# Residue replacements in a minibinder against EthD

The starting design is a 69-residue minibinder that sits against ethyl tert-butyl ether degradation protein EthD, from an unclassified Microbacterium.

Starting design: MSEEERAQLRRLRERILSRKIRNGSVTIERLEGDKARITLREGDEEVTLDLDEDDEEAWDLIELLIAMD

Target: MSDTEVKGLLMVQMEVAPEDVAELDAWYWEEHIPERLACPGFLSARRFQMADGSPKFVALYELDGIGALETSEYRHVIENSTARTKAVGRMATITRVEYVELHDPAPQGEPAAP

In silico complex, binder last:
Amino acid sequence: MSDTEVKGLLMVQMEVAPEDVAELDAWYWEEHIPERLACPGFLSARRFQMADGSPKFVALYELDGIGALETSEYRHVIENSTARTKAVGRMATITRVEYVELHDPAPQGEPAAP
Amino acid sequence: MSEEERAQLRRLRERILSRKIRNGSVTIERLEGDKARITLREGDEEVTLDLDEDDEEAWDLIELLIAMD
């Protein structure tokens, strides 16, 4: 079994006023997610909205390991954010949490034969 | 913004740049008179500051706080 670094997850919640939802969405898809996925170790990005339709969202970035958040490329983009990113940041309540993936150290409940 | 508050903002910036603050939330509330209220929460700690929207130093520091997200 190879010693692979456990994956990470960057979770970013954003709440905005209803009138700002369209720009938040456009900024995420047009600029922000592509910018993050260009950083080494950012494997994928998914976005979700509160199921009741309120203007509360979460972005989940799968990371090759939590060390993806320590690269010079990541630090460069966060220290040199675009004017659009700065404007979005000023419209939102933002919550950010870093997680590491948990894994089962042994298989649980192998499927029963059919 | 007071000198004490500005020094606190600089210390927060250095903690973020050194990765001593990695998780938390930032709330920006627009106030009357071109002012903003910034609340940073990490664990049980909370810092709240009021600043003028034209205070370039404060906004540079706040942009780093926002960028932790």
């Amino acid at each position: 079994m190879s010693d692979t670094e456990v994956k990470g997850l960057l979770m970013v919640q954003m709440e905005v006023a209803p009138e700002d939802v369209a720009e938040l969405d456009a900024w995420y898809w047009e600029e922000h997610i592509p910018e993050r996925l260009a950083c080494p170790g950012f494997l994928s990005a998914r976005r979700f909205q509160m199921a009741d339709g309120s203007p509360k969202f979460v972005a989940l970035y799968e990371l090759d390991g939590i060390g993806a958040l320590e690269t010079s490329e990541y630090r460069h983009v966060i220290e040199n954010s675009t004017a659009r990113t700065k404007a979005v940041g000023r419209m939102a309540t933002i919550t950010r949490v870093e997680y590491v993936e948990l894994h089962d150290p042994a298989p649980q409940g192998e499927p029963a034969a059919p | 913004m007071s000198e004490e508050e500005r020094a606190q903002l600089r210390r927060l910036r250095e903690r973020i740049l050194s990765r001593k603050i990695r998780n938390g939330s930032v709330t920006i509330e627009r106030l009357e008179g071109d002012k903003a209220r910034i609340t940073l929460r990490e664990g049980d700690e909370e810092v709240t500051l009021d600043l003028d929207e034209d205070d370039e130093e404060a906004w540079d520091l706040i942009e780093l706080l926002i960028a932790m997200d």

The binder's first strand and preceding loop run along target residues 94–98, forming backbone hydrogen bonds. In that loop, Arg19 forms salt bridges with target Glu70 and Glu98. The second helix pairs Glu63 with target Arg90, and the terminal Asp69 rests against target Val12.

All structures and binding effects here are computed and await experimental testing. Each mutant is compared with the parent, the best design up to that point.

## 1. p.Asn23Gln and p.Ser25His

Together, p.Asn23Gln and p.Ser25His are predicted to diminish binding. In the parent, loop residue Asn23 touches target Val97 and hydrogen-bonds to the Glu98 backbone, while strand residue Ser25 meets target Thr95. The mutant cannot be placed reliably, so its contacts offer no explanation. The parent stays.

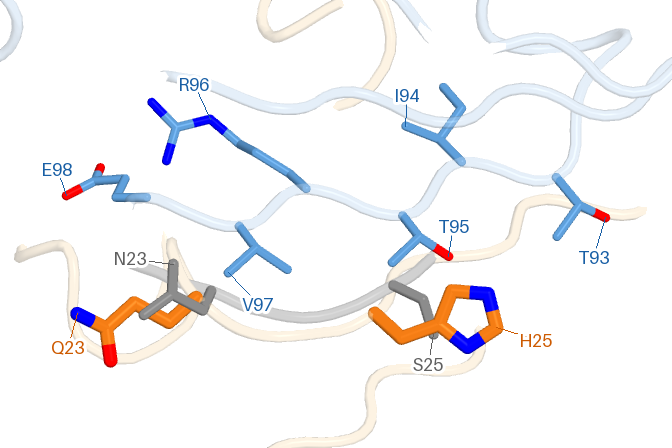
Replacements p.Asn23Gln and p.Ser25His are overlaid on the parent's pose beside target Thr93–Glu98, with old side chains gray, new ones orange and target residues blue. Dashes in these pictures mark polar contacts in a single prediction; only those that persist from model to model count as bonds in the text.

## 2. p.Thr27Glu, p.Glu63Asp and p.Asp69Thr

The combination of p.Thr27Glu, p.Glu63Asp and p.Asp69Thr is predicted to boost binding and becomes the parent. Thr69 keeps target Val12, adds Met14 and Ile94, and hydrogen-bonds to His32 and, through its own backbone, Tyr61. A neutral, branched side chain plausibly suits this partly hydrophobic pocket, though its effect is not isolated. Asp63 preserves the salt bridge to target Arg90, and Glu27 only grazes the target.

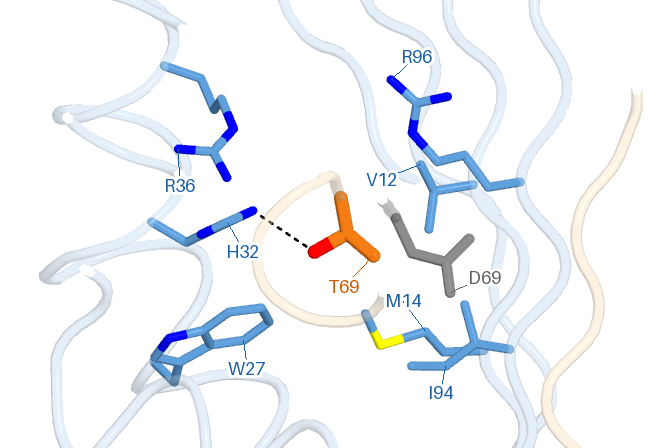
Replacement p.Asp69Thr is shown among target Val12, Met14, His32 and Ile94.

## 3. p.Ser25Asn and p.Leu64His

With p.Ser25Asn and p.Leu64His, predicted binding is essentially unchanged, and the parent stays. Asn25 trades contact with target Val97 for hydrogen bonds to Thr95 and the Ile94 backbone, while helix residue His64 engages target Ile78 more fully. Losses elsewhere, including binder Arg19's salt bridge to target Glu98, may offset these gains.

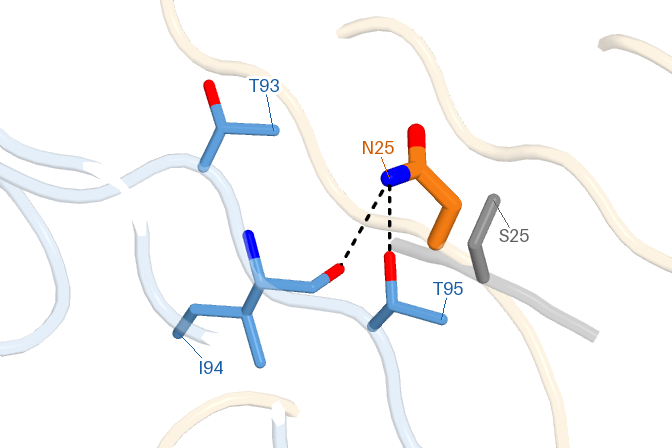
Replacement p.Ser25Asn appears beside target Thr93, Ile94 and Thr95, with the parent overlaid on the mutant's pose.

## 4. p.Arg22Pro, p.Arg30Glu and p.Asp63Lys

Introducing p.Arg22Pro, p.Arg30Glu and p.Asp63Lys is predicted to diminish binding sharply. Pro22 forfeits a salt bridge to target Glu70. Lys63 loses the bridge to target Arg90 and brings positive charge beside target Lys86, which is probably unfavorable. Binder Glu30 and Glu53 now pair with Arg90, apparently without compensating. None of the replacements is kept.

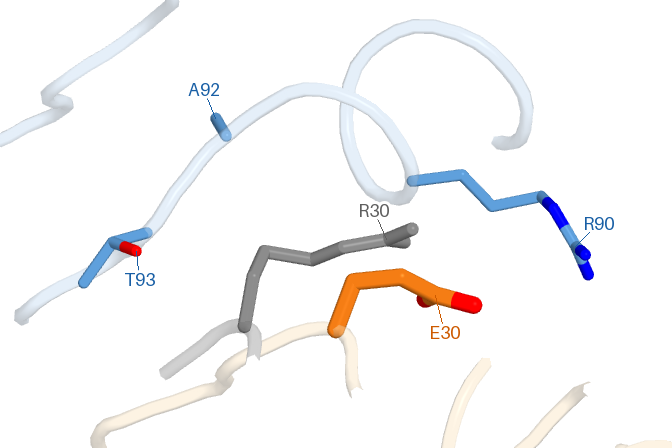
Replacement p.Arg30Glu is drawn with target Arg90, Ala92 and Thr93.

## 5. p.Arg22Pro and p.Thr69Asp

The mutant carrying p.Arg22Pro and p.Thr69Asp shows diminished predicted binding and is set aside. Proline again removes the loop's salt bridge from position 22 to target Glu70. Asp69 gains a bridge to target Arg96 but gives up target Ile94, Tyr61 and the side-chain hydrogen bond to His32. Either replacement could be responsible.

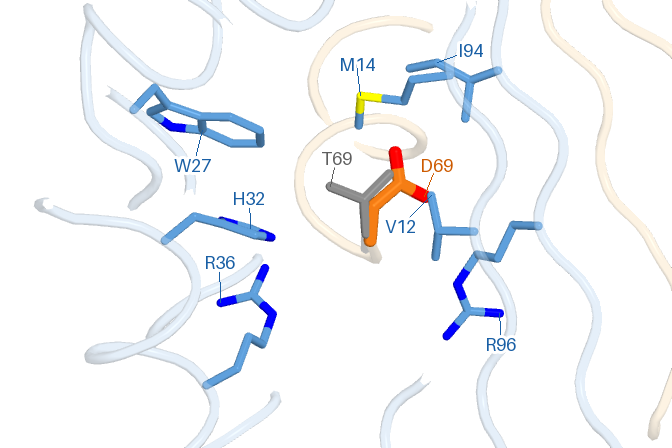
Target Val12, Met14, His32, Ile94 and Arg96 surround p.Thr69Asp.

## 6. p.Asp63Glu and p.Met68Arg

Pairing p.Asp63Glu with p.Met68Arg is predicted to diminish binding, so the parent stays. Glu63 retains its contacts with target Lys86 and Arg90. At the helix end, Arg68 keeps its backbone hydrogen bonds but loses methionine's contact with target Ile78 and lies close to target Arg96. Repulsion between the arginines may contribute.

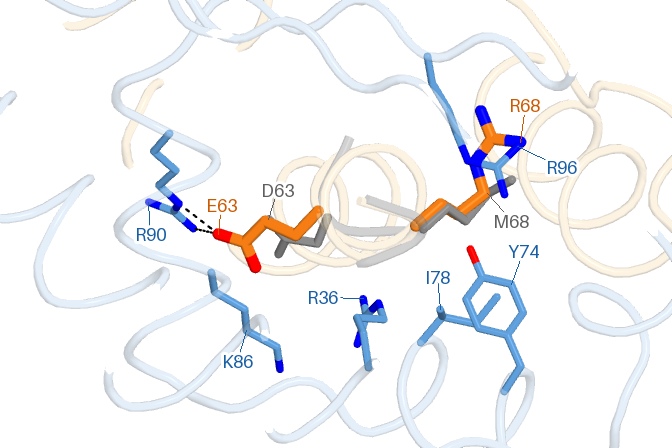
Replacements p.Asp63Glu and p.Met68Arg appear with target Ile78, Lys86, Arg90 and Arg96.

## 7. p.Ala67Ser and p.Thr69Trp

Replacements p.Ala67Ser and p.Thr69Trp are predicted to diminish binding and are dropped. Ser67 adds a hydrogen bond to the target Ile78 backbone. Trp69 keeps the pocket's hydrophobic contacts and reaches target Arg96, but lacks threonine's side-chain bond to target His32. Binder Ile28 also loses target Ile94, suggesting that the bulky ring may disturb the fit.

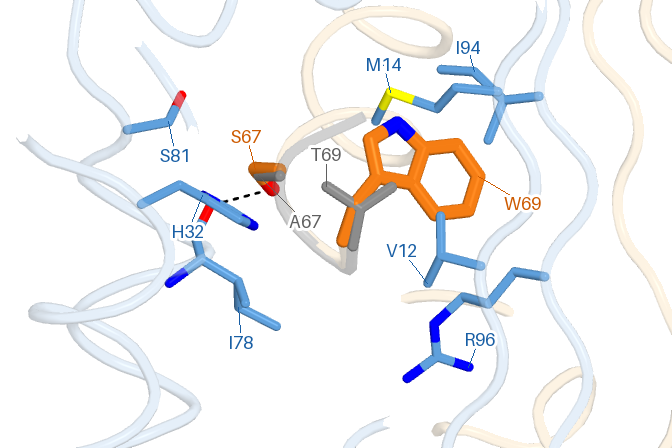
Replacements p.Ala67Ser and p.Thr69Trp are shown with target Val12, Met14, His32, Ile78 and Ile94.

## 8. p.Arg30Leu and p.Asp63Lys

Combining p.Arg30Leu and p.Asp63Lys is predicted to diminish binding greatly, and the parent stays. Both original residues engage target Arg90: Arg30 bonds to its backbone and Asp63 pairs with its charge. Leucine cannot supply that hydrogen bond, and lysine reverses the charge. This explanation rests on the parent's contacts, because the mutant's placement is uncertain.

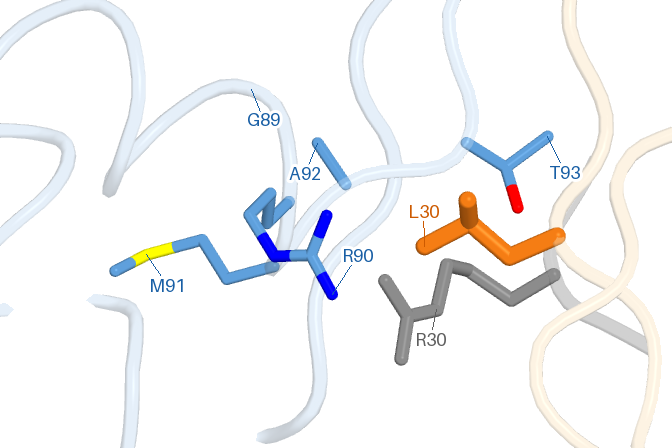
Replacement p.Arg30Leu is shown near target Gly89–Thr93.

## 9. p.Asn23His, p.Glu29Tyr and p.Ala67Gln

When p.Asn23His, p.Glu29Tyr and p.Ala67Gln are made together, predicted binding diminishes. His23 remains peripheral, Tyr29 settles against target Thr93, and Gln67 extends to target Ser81 and Thr85. However, binder Asp63 loses its salt bridge to target Arg90, perhaps because the larger residue at 67 nudges the helix. The parent is retained.

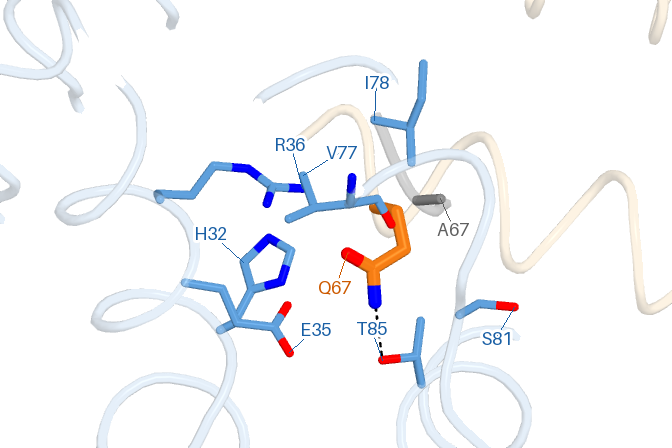
Replacement p.Ala67Gln lies among target Arg36, Ile78, Ser81 and Thr85.

## 10. p.Arg19Lys, p.Leu64Met and p.Ile66Met

The set p.Arg19Lys, p.Leu64Met and p.Ile66Met is predicted to diminish binding and is not kept. Although still positive, Lys19 loses the salt bridges to target Glu70 and Glu98, suggesting that arginine's reach and broad charged group matter. Met64 makes no lasting contact. Met66 leaves target Thr85 and Arg90 for the hydrophobic Met14, Trp27, Val88 and Ile94.

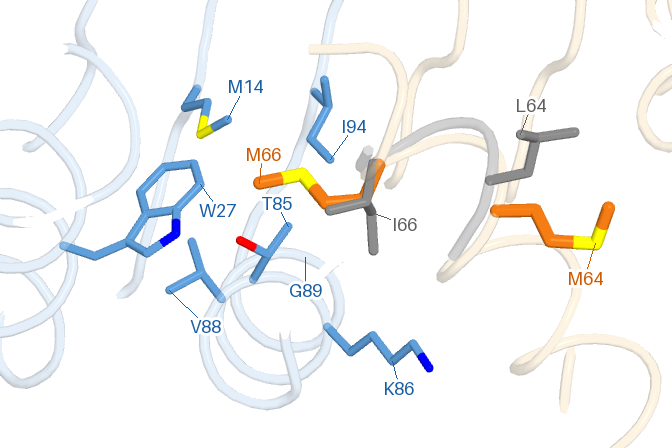
Replacements p.Leu64Met and p.Ile66Met are drawn with target Met14, Trp27, Val88, Gly89 and Ile94.

## 11. p.Asn23Asp and p.Met68Lys

Making p.Asn23Asp and p.Met68Lys is predicted to diminish binding, leaving the parent in place. Asp23 loses only a marginal contact with target Glu98. Lys68 preserves methionine's contacts but puts positive charge near target Arg96. As with arginine at this position, repulsion is a reasonable inference.

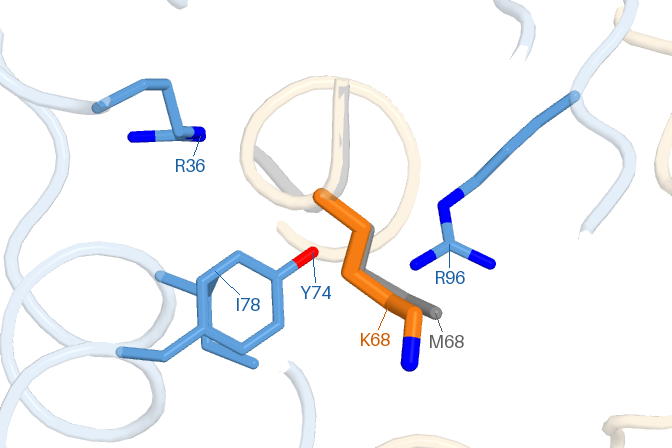
Target Arg36, Tyr74, Ile78 and Arg96 frame p.Met68Lys.

## 12. p.Lys35Gly, p.Met68Gln and p.Thr69Asp

Together, p.Lys35Gly, p.Met68Gln and p.Thr69Asp leave predicted binding about level, and the parent stays. Position 35 is off the interface. Gln68 loses target Ile78 but adds no charge, while Asp69 exchanges some hydrogen bonding for a salt bridge to target Arg96. The binder's first strand loses backbone bonds as its Arg19 and Arg22 gain contacts. Aspartate at 69 thus seems tolerable in some settings.

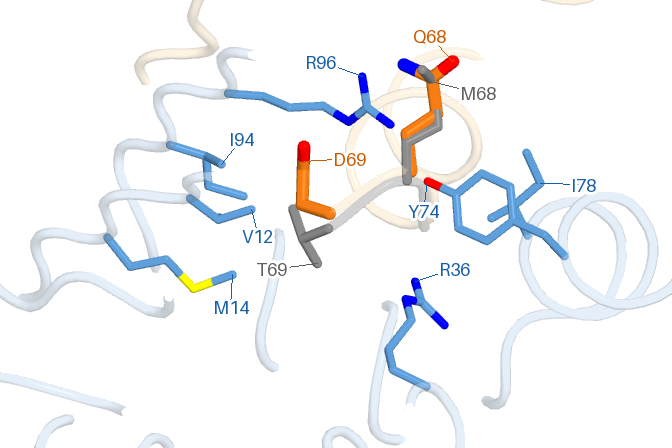
Replacements p.Met68Gln and p.Thr69Asp appear with target Val12, Tyr74, Ile78, Ile94 and Arg96.

## 13. p.Arg19Tyr and p.Asp63Leu

The pair p.Arg19Tyr and p.Asp63Leu is predicted to diminish binding and is discarded. Tyr19 still touches target Glu70, and Leu63 still touches target Lys86, but their salt bridges to target Glu70, Glu98 and Arg90 disappear. Contact without complementary charge appears insufficient at one or both sites.

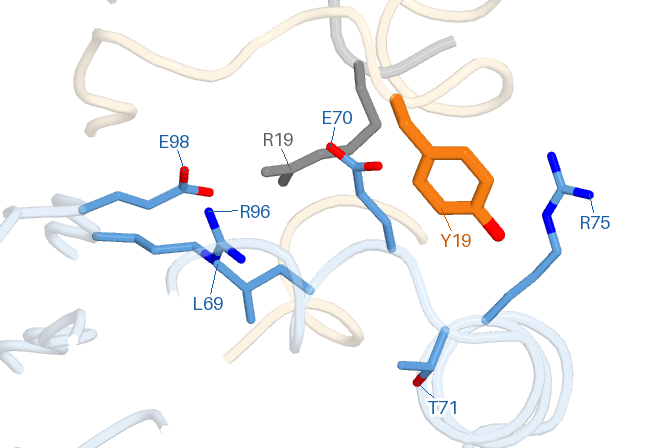
Replacement p.Arg19Tyr is shown with target Glu70, Arg75, Arg96 and Glu98.

## 14. p.Ser18Asn and p.Ser25Lys

Introducing p.Ser18Asn and p.Ser25Lys is predicted to boost binding, and both carry forward. In the first helix, Asn18 hydrogen-bonds to target Arg75, where serine had no stable partner. Lys25 keeps target Val97 and adds Thr95, plausibly by laying its long aliphatic stem along the strand. Binder Leu17 and Glu27 also gain contacts, so the benefit may be shared.

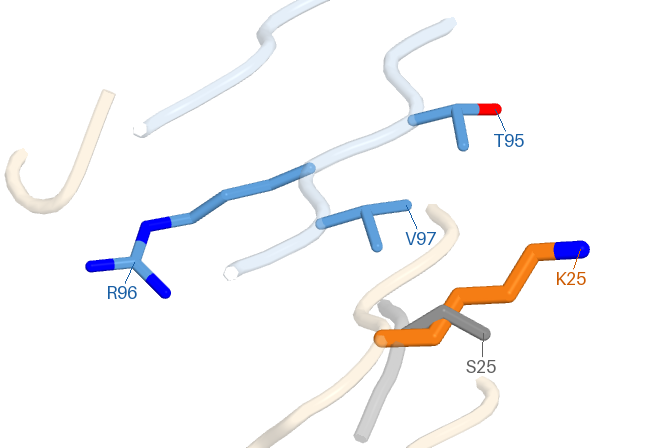
Replacement p.Ser25Lys lies beside target Thr95, Arg96 and Val97.

## 15. p.Arg19Val and p.Asp63Glu

With p.Arg19Val and p.Asp63Glu, binding is predicted to diminish steeply, and the parent stays. Short, neutral Val19 only brushes the surface and cannot pair with target Glu70 or Glu98. Glu63 remains acidic but here loses target Arg90, unlike in mutant 6. Losing salt bridges in both regions may explain the size of the drop.

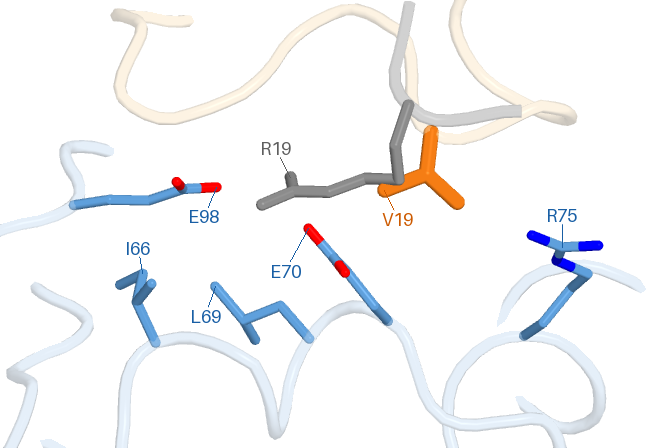
Replacement p.Arg19Val is drawn with target Leu69, Glu70, Arg75 and Glu98.

## 16. p.Ile16Val and p.Gly24Pro

Replacements p.Ile16Val and p.Gly24Pro are predicted to boost binding, giving a new parent. Position 16 has no persistent target contact before or after. Pro24 rests against target Arg96, and its backbone hydrogen bond moves there from Glu98. Binder Arg22 and Asn23 gain contacts, while Asn18, Lys25 and Val26 lose some. Proline may stiffen the loop in a shape that suits the target strand.

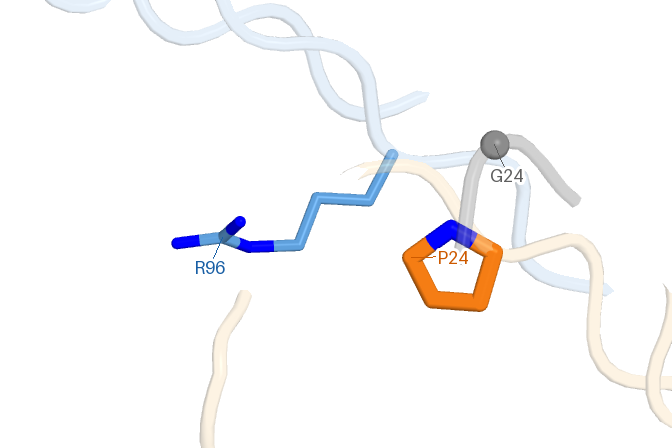
Replacement p.Gly24Pro appears beside target Arg96, with the earlier binder overlaid on the mutant's pose.

## 17. p.Arg19Val and p.Val26Phe

Combining p.Arg19Val with p.Val26Phe is predicted to diminish binding severely, so neither is kept. Val19 again loses the salt bridges to target Glu70 and Glu98. The binder shifts, Phe26 switches its backbone pairing from target Ile94 to Arg96, and binder Arg22 loses its hold on target Arg96 and Glu98. Lost charge and added bulk could both contribute.

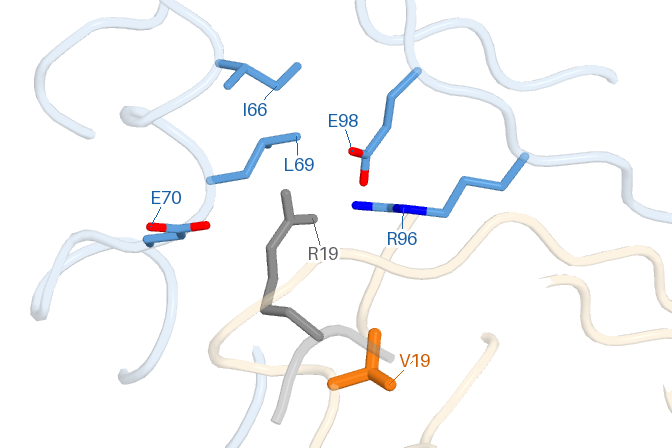
Replacement p.Arg19Val is shown near target Leu69, Glu70, Arg96 and Glu98.

## 18. p.Leu51Val and p.Ile66Val

The pair p.Leu51Val and p.Ile66Val is predicted to boost binding and is adopted. Position 51, in the third strand, does not engage the target. The smaller Val66 keeps target Gly89 and Ile94 but releases Arg90. Binder Arg22 gains a salt bridge to target Glu70, while Arg19 loses target Glu98 and bonds to the target Leu69 backbone. These mixed changes do not clearly explain the gain.

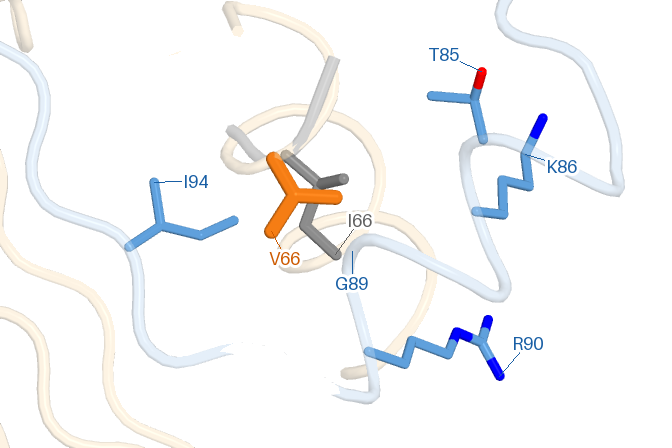
Replacement p.Ile66Val sits among target Thr85, Lys86, Gly89, Arg90 and Ile94.

## The resulting design and what the target favors

Mutant 18 is the best design overall, with a confidently modelled interface and far stronger predicted binding than the start. It carries p.Ile16Val, p.Ser18Asn, p.Gly24Pro, p.Ser25Lys, p.Thr27Glu, p.Leu51Val, p.Glu63Asp, p.Ile66Val and p.Asp69Thr.

Final design: MSEEERAQLRRLRERVLNRKIRNPKVEIERLEGDKARITLREGDEEVTLDVDEDDEEAWDLIDLLVAMT

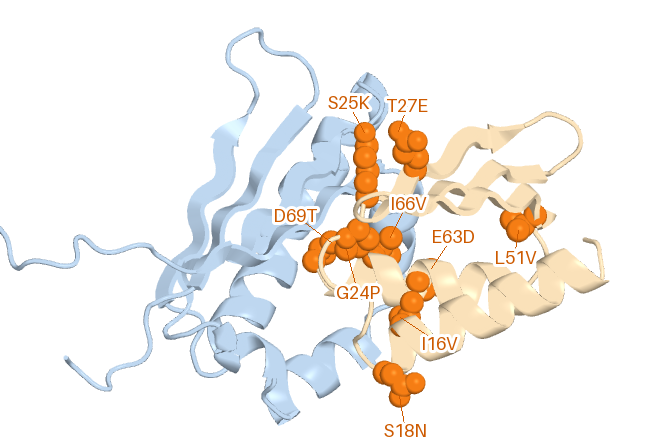
The final complex shows the target in pale blue and the binder in pale orange, with side chains that differ from the start as orange spheres.

Because every mutant combines replacements, preferences at single positions remain inferences. Along target residues 94–98, the predictions favor backbone pairing from a loop and strand carrying Pro24 and Val26. They favor arginines at binder positions 19 and 22, facing target Glu70 and Glu98. Target Arg90 is best met by a short acidic residue at 63 and a hydrogen-bond donor such as arginine at 30.

Near the binder's C-terminus, the predictions favor compact nonpolar residues at 66 and 67 and an uncharged residue at 68. Threonine at 69 suits the hydrophobic surface of target Val12, Met14 and Ile94 while hydrogen-bonding to His32. The predictions argue against replacing binder Arg19, placing positive charge at 63 or 68, and adding bulk at 26, 66, 67 or 69.